User: How does a nanobody grip a helix and its neighboring loops when they are crowded with glutamates, whose charges are costly to bury without a partner? The site belongs to a NUDIX domain-containing protein.

Target sequence: MNKEVRVGVAAVILREGRILLGERIGSHGANTWATPGGHLELGESIEECAERETLEETGLTVDSFKKLAFTNDVFEKEGKHYVTLFVVASCLTGEPQVTEPNKCKQWQWFELDKLPEPLFLPLTNLLKESVDFGAIA

Starting nanobody: EVQLVESGGGLVQAGGSLRLSCAASGSISFSGSARWYRQAPGKQRELVASIFRGGSTFYVDSVKGRFTISRDNAENTLYLQMNSLKPEDTAVYYCWDRSGTNPSDHYWGQGTQVTVSS

Here is the predicted structure of the unmutated complex.
Amino acid sequence: MNKEVRVGVAAVILREGRILLGERIGSHGANTWATPGGHLELGESIEECAERETLEETGLTVDSFKKLAFTNDVFEKEGKHYVTLFVVASCLTGEPQVTEPNKCKQWQWFELDKLPEPLFLPLTNLLKESVDFGAIA
Amino acid sequence: EVQLVESGGGLVQAGGSLRLSCAASGSISFSGSARWYRQAPGKQRELVASIFRGGSTFYVDSVKGRFTISRDNAENTLYLQMNSLKPEDTAVYYCWDRSGTNPSDHYWGQGTQVTVSS
């Protein structure tokens, strides 16, 4: 680890009461389910990052952004540390594509009360915050 | 008042090239996320290309390698270079730009017709 804490952005994409999650591969949190997301880049707004990462990873365009929460996520095994900023967005049409198959195995929509296991650490930490996804949707 | 005005459309033979321009006026600039969309007759409007604040780009599969999105911040203009045009590219092309102050706000251009003949 290069002694840096990084800022990540996670896009909580909701459609008809379901959340979009993808199965991670090839990096920290491999074989867990996560939202689209990635590093916040210099000069980029949180919403711009959520939009960019979602489009790059799934081919979907999103809008109607709301800031949701942040989590402090220490990946001890990998020696990585992120503050993850969660932003809710909506995507009314289209189906996700696996645009980066060396980083993601598949995308699926899940009912909010029937999430898959295991979850990516930041998403697990988000759920400990007593977040009400229904009030946001 | 913010306006986006496309130009550069027209009739072109298959295999030819066109360069679309989108000029922004008012307080808007192409410094953030900007996109080109198109709408063929009887079809829904579809994304063609995006360019992001850092300069990275995204293209739908049907145009990869043929189209290039770019912008010129000094001219406050978004471009779409379209090469190796096909009849399937026939559509009205729209530019789209996200407001820099409210990320839920965005602006549409009025559109420019591109017709590709065989």

Model: In principle, it can pair those charges with basic or hydrogen-bonding groups while covering the nonpolar surface between them. Every structure and outcome here is a model's prediction, not a laboratory measurement. Numbering runs sequentially along each chain, not by an antibody scheme.

User: The first trial makes F52L in the binder's CDR2, together with F58I. Both phenylalanines rest on target Leu55, and Phe52 also meets target Arg52. What happens?

Model: Predicted affinity falls sharply, and no reliable pose emerges. Branched side chains may cover the helix less well than flat rings, though the two edits share the blame.

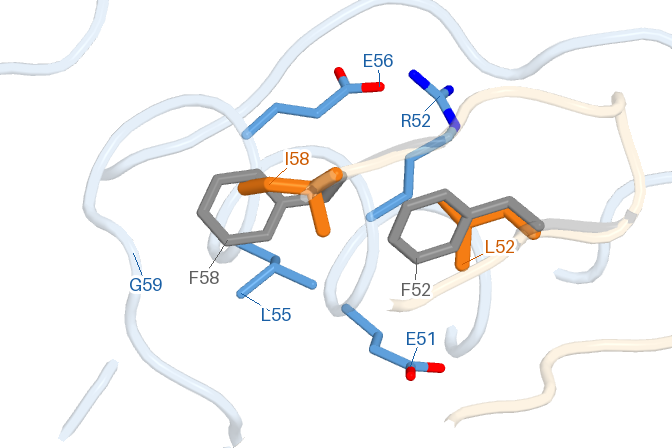
F52L and F58I laid onto the earlier pose near target Arg52 and Leu55, with old side chains gray, new ones orange and target residues blue. Only one of the repeated predictions is pictured each time, with dashes for its possible hydrogen bonds; a bond that most other predictions lack is treated as absent in the text.

User: What about R35Y in CDR1? The arginine forms a salt bridge with target Glu51 and touches target Thr61.

Model: The variant is less likely to bind, by the model, and its placement is uncertain. Tyrosine can donate a hydrogen bond but probably cannot replace the charge pairing.

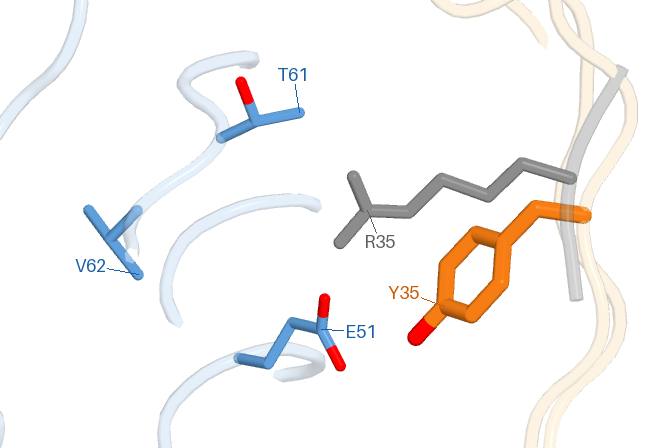
R35Y beside target Glu51 and Thr61.

User: And F52W, enlarging the ring that lies on target Arg52 and Leu55?

Model: It is predicted to destabilize the complex greatly. Without a trustworthy pose, I can only infer that the indole fits this space poorly.

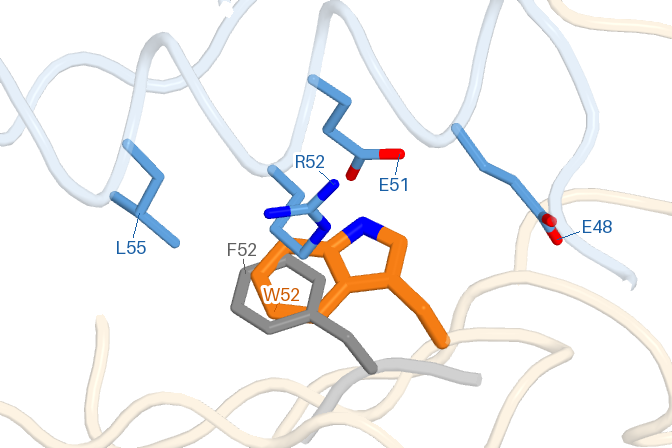
F52W near target Arg52 and Leu55.

User: In CDR3, Pro103 sits against target Glu47, while Ser104 grazes target Ser64 and Phe65. How do P103D and S104W fare together?

Model: Predicted affinity drops steeply, with no dependable pose. Aspartate may repel target Glu47, losing proline may loosen the loop, or tryptophan may be too bulky.

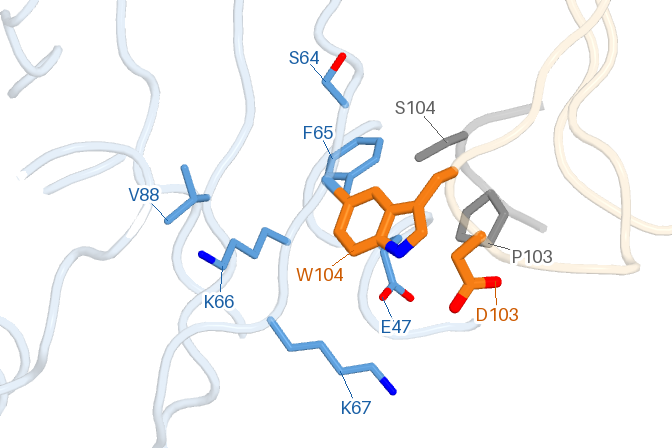
P103D and S104W near target Glu47, Ser64 and Phe65.

User: Next is F52Y with R53P. Phe52 covers target Arg52 and Leu55. Arg53 pairs with target Glu48 and lies against target Gly43, hydrogen bonding to its backbone.

Model: By the model, this variant is far less likely to bind, and its position is unresolved. Proline removes the charge and restricts the backbone, but the tyrosine could contribute too.

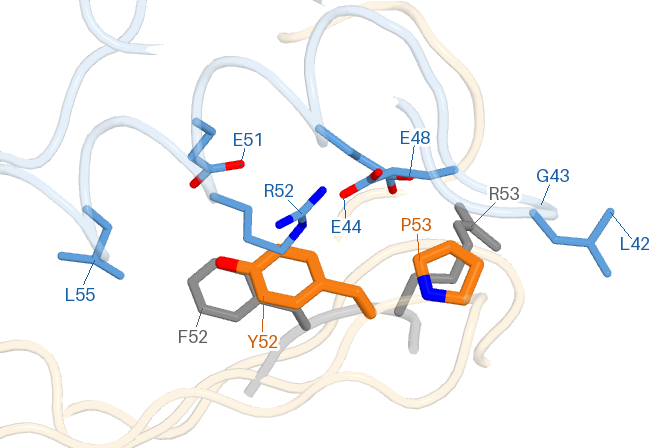
F52Y and R53P near target Gly43, Glu48, Arg52 and Leu55.

User: What does S56T do? This CDR2 serine only brushes target Arg52 and Glu56.

Model: Predicted affinity falls a long way, and the model finds no convincing pose. Such faint contacts don't explain it, though a branched side chain might disturb the loop.

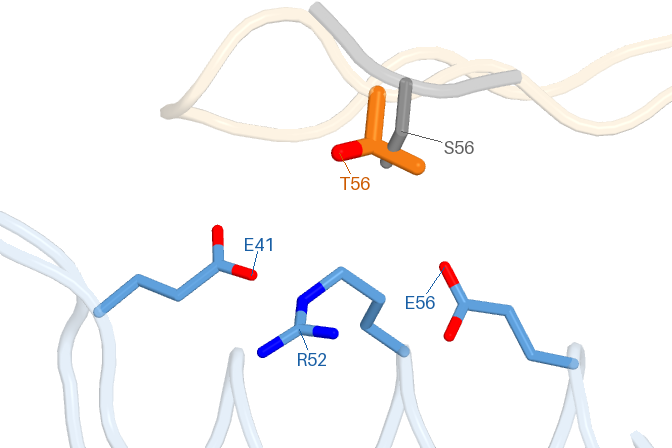
S56T near target Arg52 and Glu56.

User: Take W96H with R98H in CDR3. Trp96 hardly reaches target Glu51, while Arg98 forms a salt bridge with it and leans on target Phe65.

Model: The pair is predicted to destabilize the complex severely, leaving the pose in doubt. Histidine is short and mostly neutral, so the salt bridge is probably lost. Replacing Trp96 might also unsettle the nanobody itself.

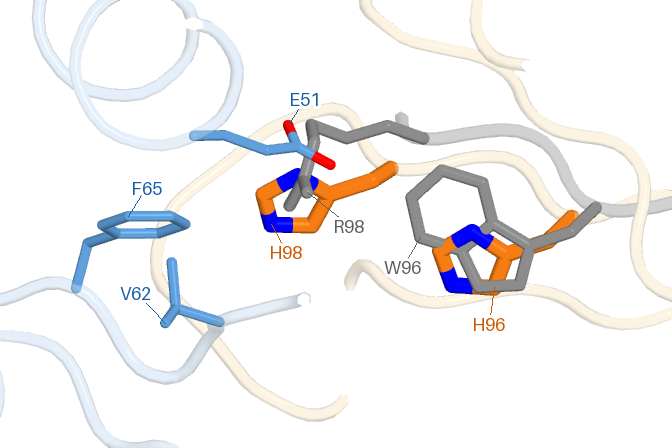
W96H and R98H near target Glu51 and Phe65.

User: How about R53Y, at the arginine that links target Glu48 and the Gly43 backbone?

Model: Binding becomes much less likely, by the model, with no firm placement. A neutral ring presumably cannot serve both partners as the guanidinium group does.

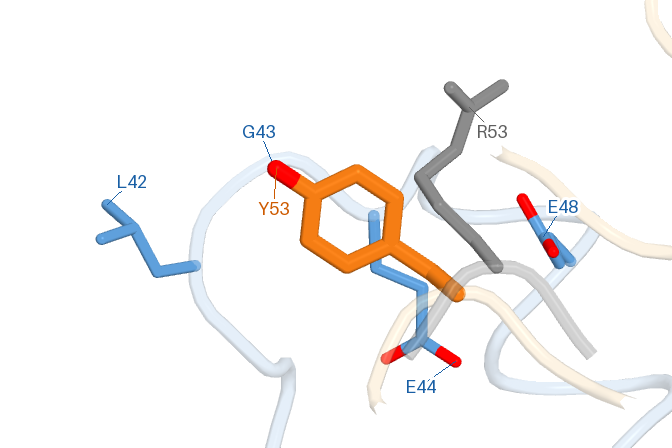
R53Y near target Gly43 and Glu48.

User: Now S33H with R35N in CDR1. Ser33 hydrogen bonds to target Glu51, and Arg35 pairs with that glutamate while touching target Thr61.

Model: There is a large fall in predicted affinity and no reliable pose. Two partners of target Glu51 change at once, which plausibly leaves its charge poorly satisfied.

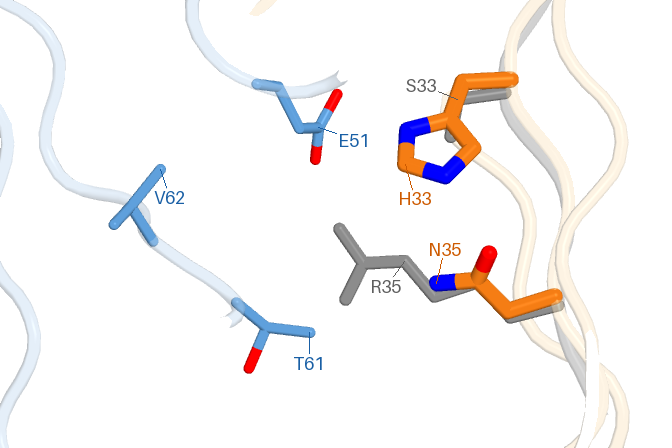
S33H and R35N near target Glu51 and Thr61.

User: What does F52Y do alone, adding a hydroxyl to the ring over target Arg52 and Leu55?

Model: It is predicted to destabilize the complex, less drastically than when paired with R53P. The pose remains uncertain, but the hydroxyl may lack room or a partner.

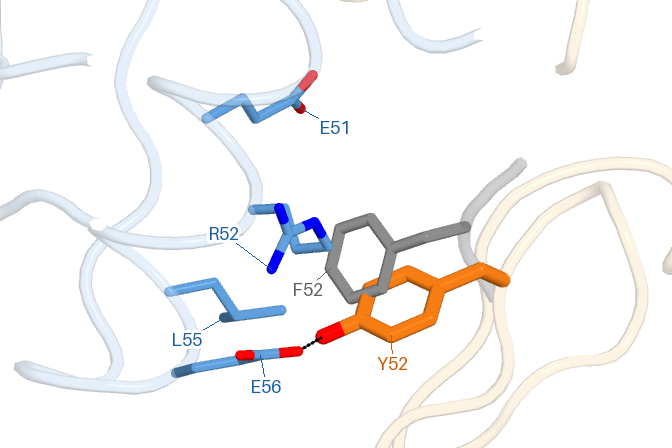
F52Y near target Arg52 and Leu55.

User: R53K puts another basic residue where arginine contacts target Glu48 and Gly43. What follows?

Model: Predicted affinity plunges, and no pose is convincing. Taken with the tyrosine and proline variants, this suggests that arginine's reach and spread of hydrogen-bond donors matter beyond its charge.

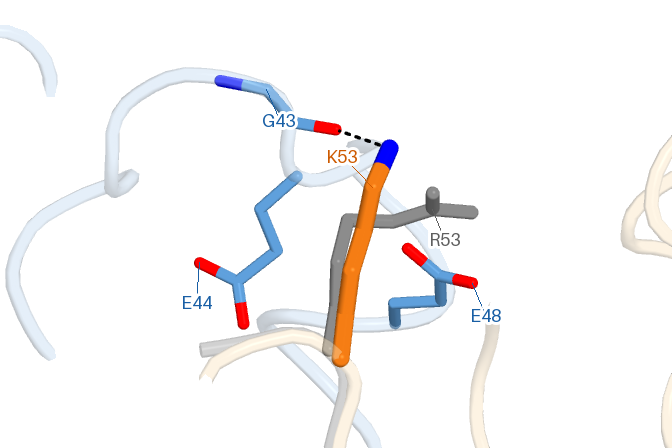
R53K near target Gly43 and Glu48.

User: And F52I, an aliphatic side chain in place of the ring on target Arg52 and Leu55?

Model: The design is far less likely to bind, by the model, and has no settled pose. Every replacement tried here loses ground, so phenylalanine's size and flat, nonpolar shape probably both count.

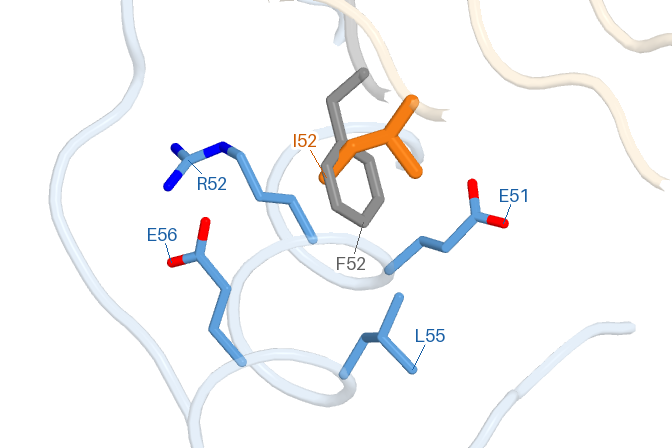
F52I near target Arg52 and Leu55.

User: What about S104N, at the serine that skims target Ser64 and Phe65?

Model: Predicted affinity rises sharply, and this becomes the running best. Asn104 rests against both residues and hydrogen bonds to the backbone of target Phe65, while binder Phe52 gains contact with target Glu51. The amide seems to reach a partner that serine misses, without tryptophan's bulk.

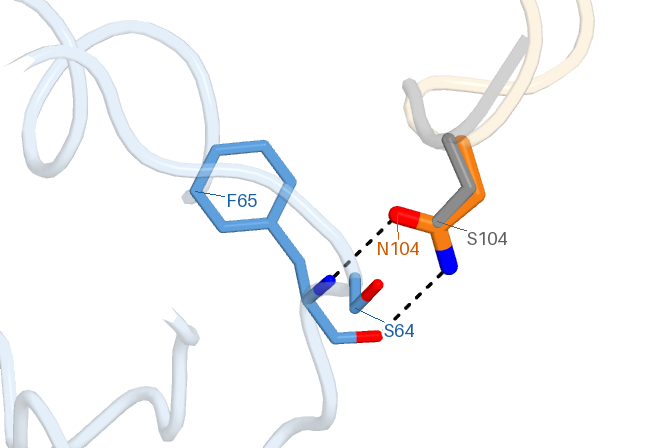
S104N beside target Ser64 and Phe65.

User: On that design, what does F58Y do? Phe58 now touches target Leu55 and Glu56.

Model: Predicted affinity is about unchanged, so the edit is not kept. Tyr58 holds onto target Leu55 but not Glu56, suggesting that the ring on the leucine is what matters.

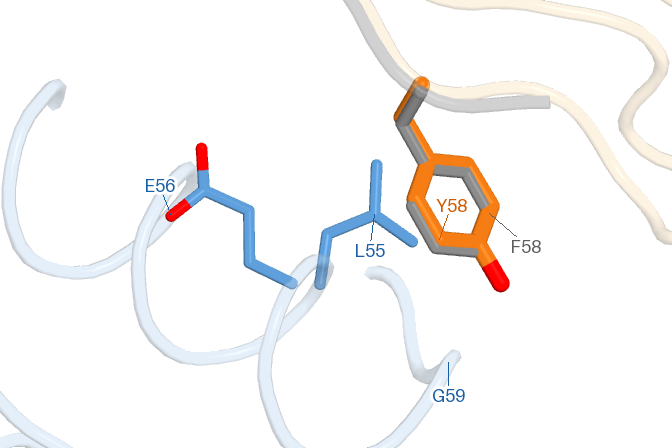
F58Y near target Leu55 and Glu56.

User: Then G54I in CDR2, where the glycine has no steady contact with the target?

Model: It is predicted to stabilize the complex and joins S104N in the running best. Ile54 lies against target Glu41, Glu44 and Arg52, and binder Ser56 gains a hydrogen bond to target Glu56. Charged side chains have nonpolar stems, which isoleucine probably covers.

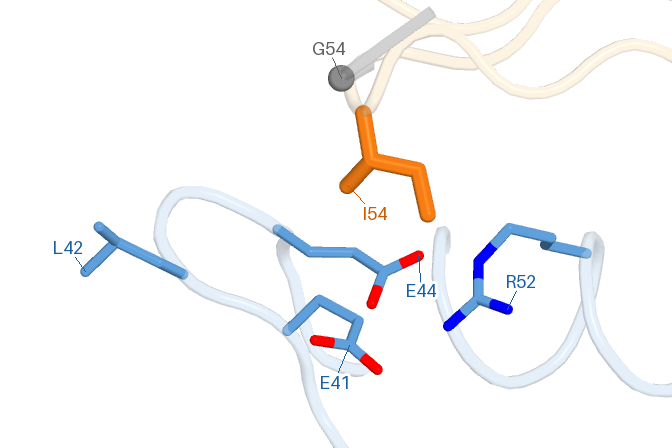
G54I among target Glu41, Glu44 and Arg52.

User: What of F30L in CDR1 with D105V in CDR3? Neither original residue touches the target consistently.

Model: This variant is more likely to bind, by the model, and both edits carry forward. Neither new residue makes steady contact, so contacts don't explain the gain. Removing a negative charge might help against an acidic site, but neither edit is tested alone.

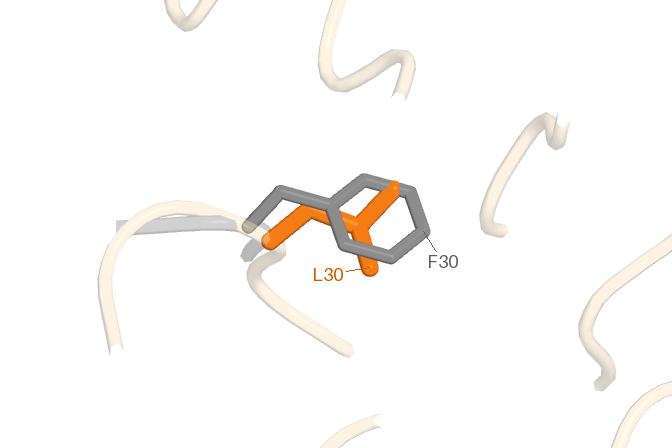
F30L, with no target residue close enough to be drawn.

User: Consider S33Y with P103F. Ser33 hydrogen bonds to target Glu51, and Pro103 rests on target Glu47.

Model: Predicted affinity falls heavily, so the running best stands. Tyr33 touches target Glu51 without the hydrogen bond, and Phe103 spreads over target Glu47, Glu48, Glu51 and Phe65. Elsewhere, binder Phe52 leaves target Glu51, binder Arg98 leaves target Phe65, and binder Ser56 loses its bond to target Glu56. One or both rings may wedge the interface out of position.

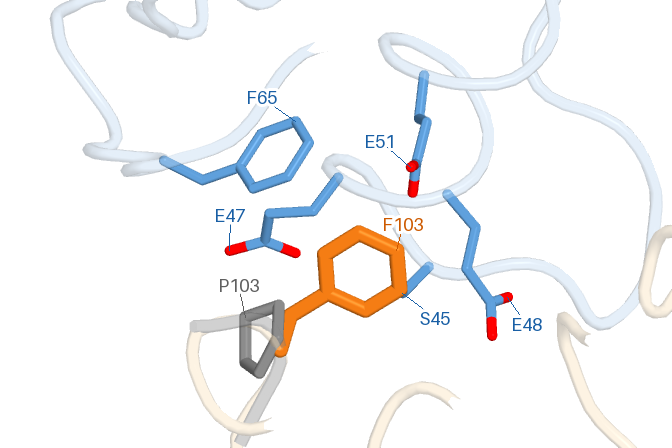
P103F near target Glu47, Glu48, Glu51 and Phe65.

User: How does F58Y fare on the present running best, where Phe58 contacts target Leu55, Glu56 and Gly59?

Model: The model finds it about equally likely to bind, and phenylalanine stays. Tyr58 retains only the contact with target Leu55, so the hydroxyl appears tolerated but unhelpful.

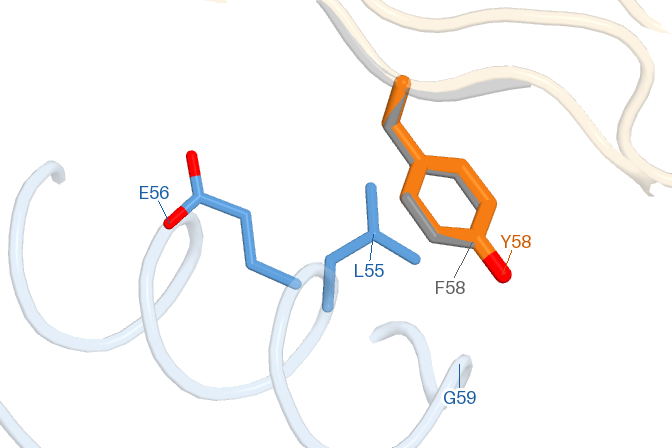
F58Y near target Leu55, Glu56 and Gly59.

User: Which design comes out best overall?

Model: The one carrying F30L, G54I, S104N and D105V. Its predicted affinity is far above the start's, and its interface is modelled with confidence.

Final nanobody: EVQLVESGGGLVQAGGSLRLSCAASGSISLSGSARWYRQAPGKQRELVASIFRIGSTFYVDSVKGRFTISRDNAENTLYLQMNSLKPEDTAVYYCWDRSGTNPNVHYWGQGTQVTVSS

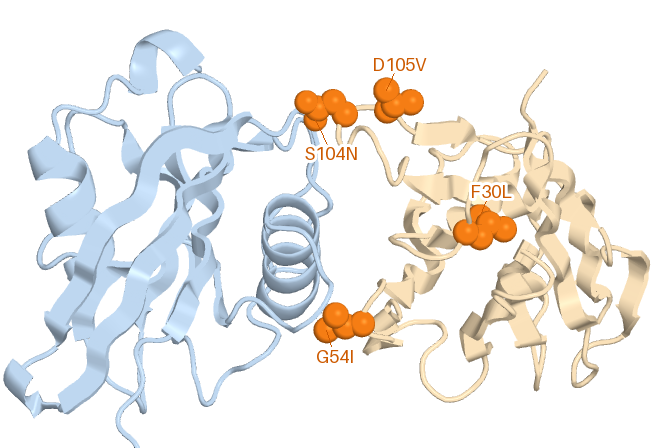
The whole final complex, with the target pale blue, the binder pale orange and side chains that differ from the start as orange spheres.

User: What does this target want from a binder?

Model: The predictions favor well-matched partners for its glutamates. Binder Arg35 and Arg98 form salt bridges with target Glu51, and Ser33 adds a hydrogen bond. Binder Arg53 pairs with target Glu48, although its bond to the Gly43 backbone is absent from the final model.

Around target Leu55, they favor a nonpolar cover: the binder's framework Leu47, phenylalanine specifically at 52, and phenylalanine or tyrosine at 58. At the edges, binder Ile54 covers target Glu41, Glu44 and Arg52, Ser56 bonds to target Glu56, Pro103 rests on target Glu47, and Asn104 reaches the target's Phe65 backbone.

They disfavor replacing those arginines, even with lysine at 53, swapping Phe52, or putting threonine at 56. Bulk at binder positions 33 and 103 is also suspect, though tested only in paired edits. The gains that contacts can explain come from positions that had little or no hold on the target, with the central charge pairs left intact.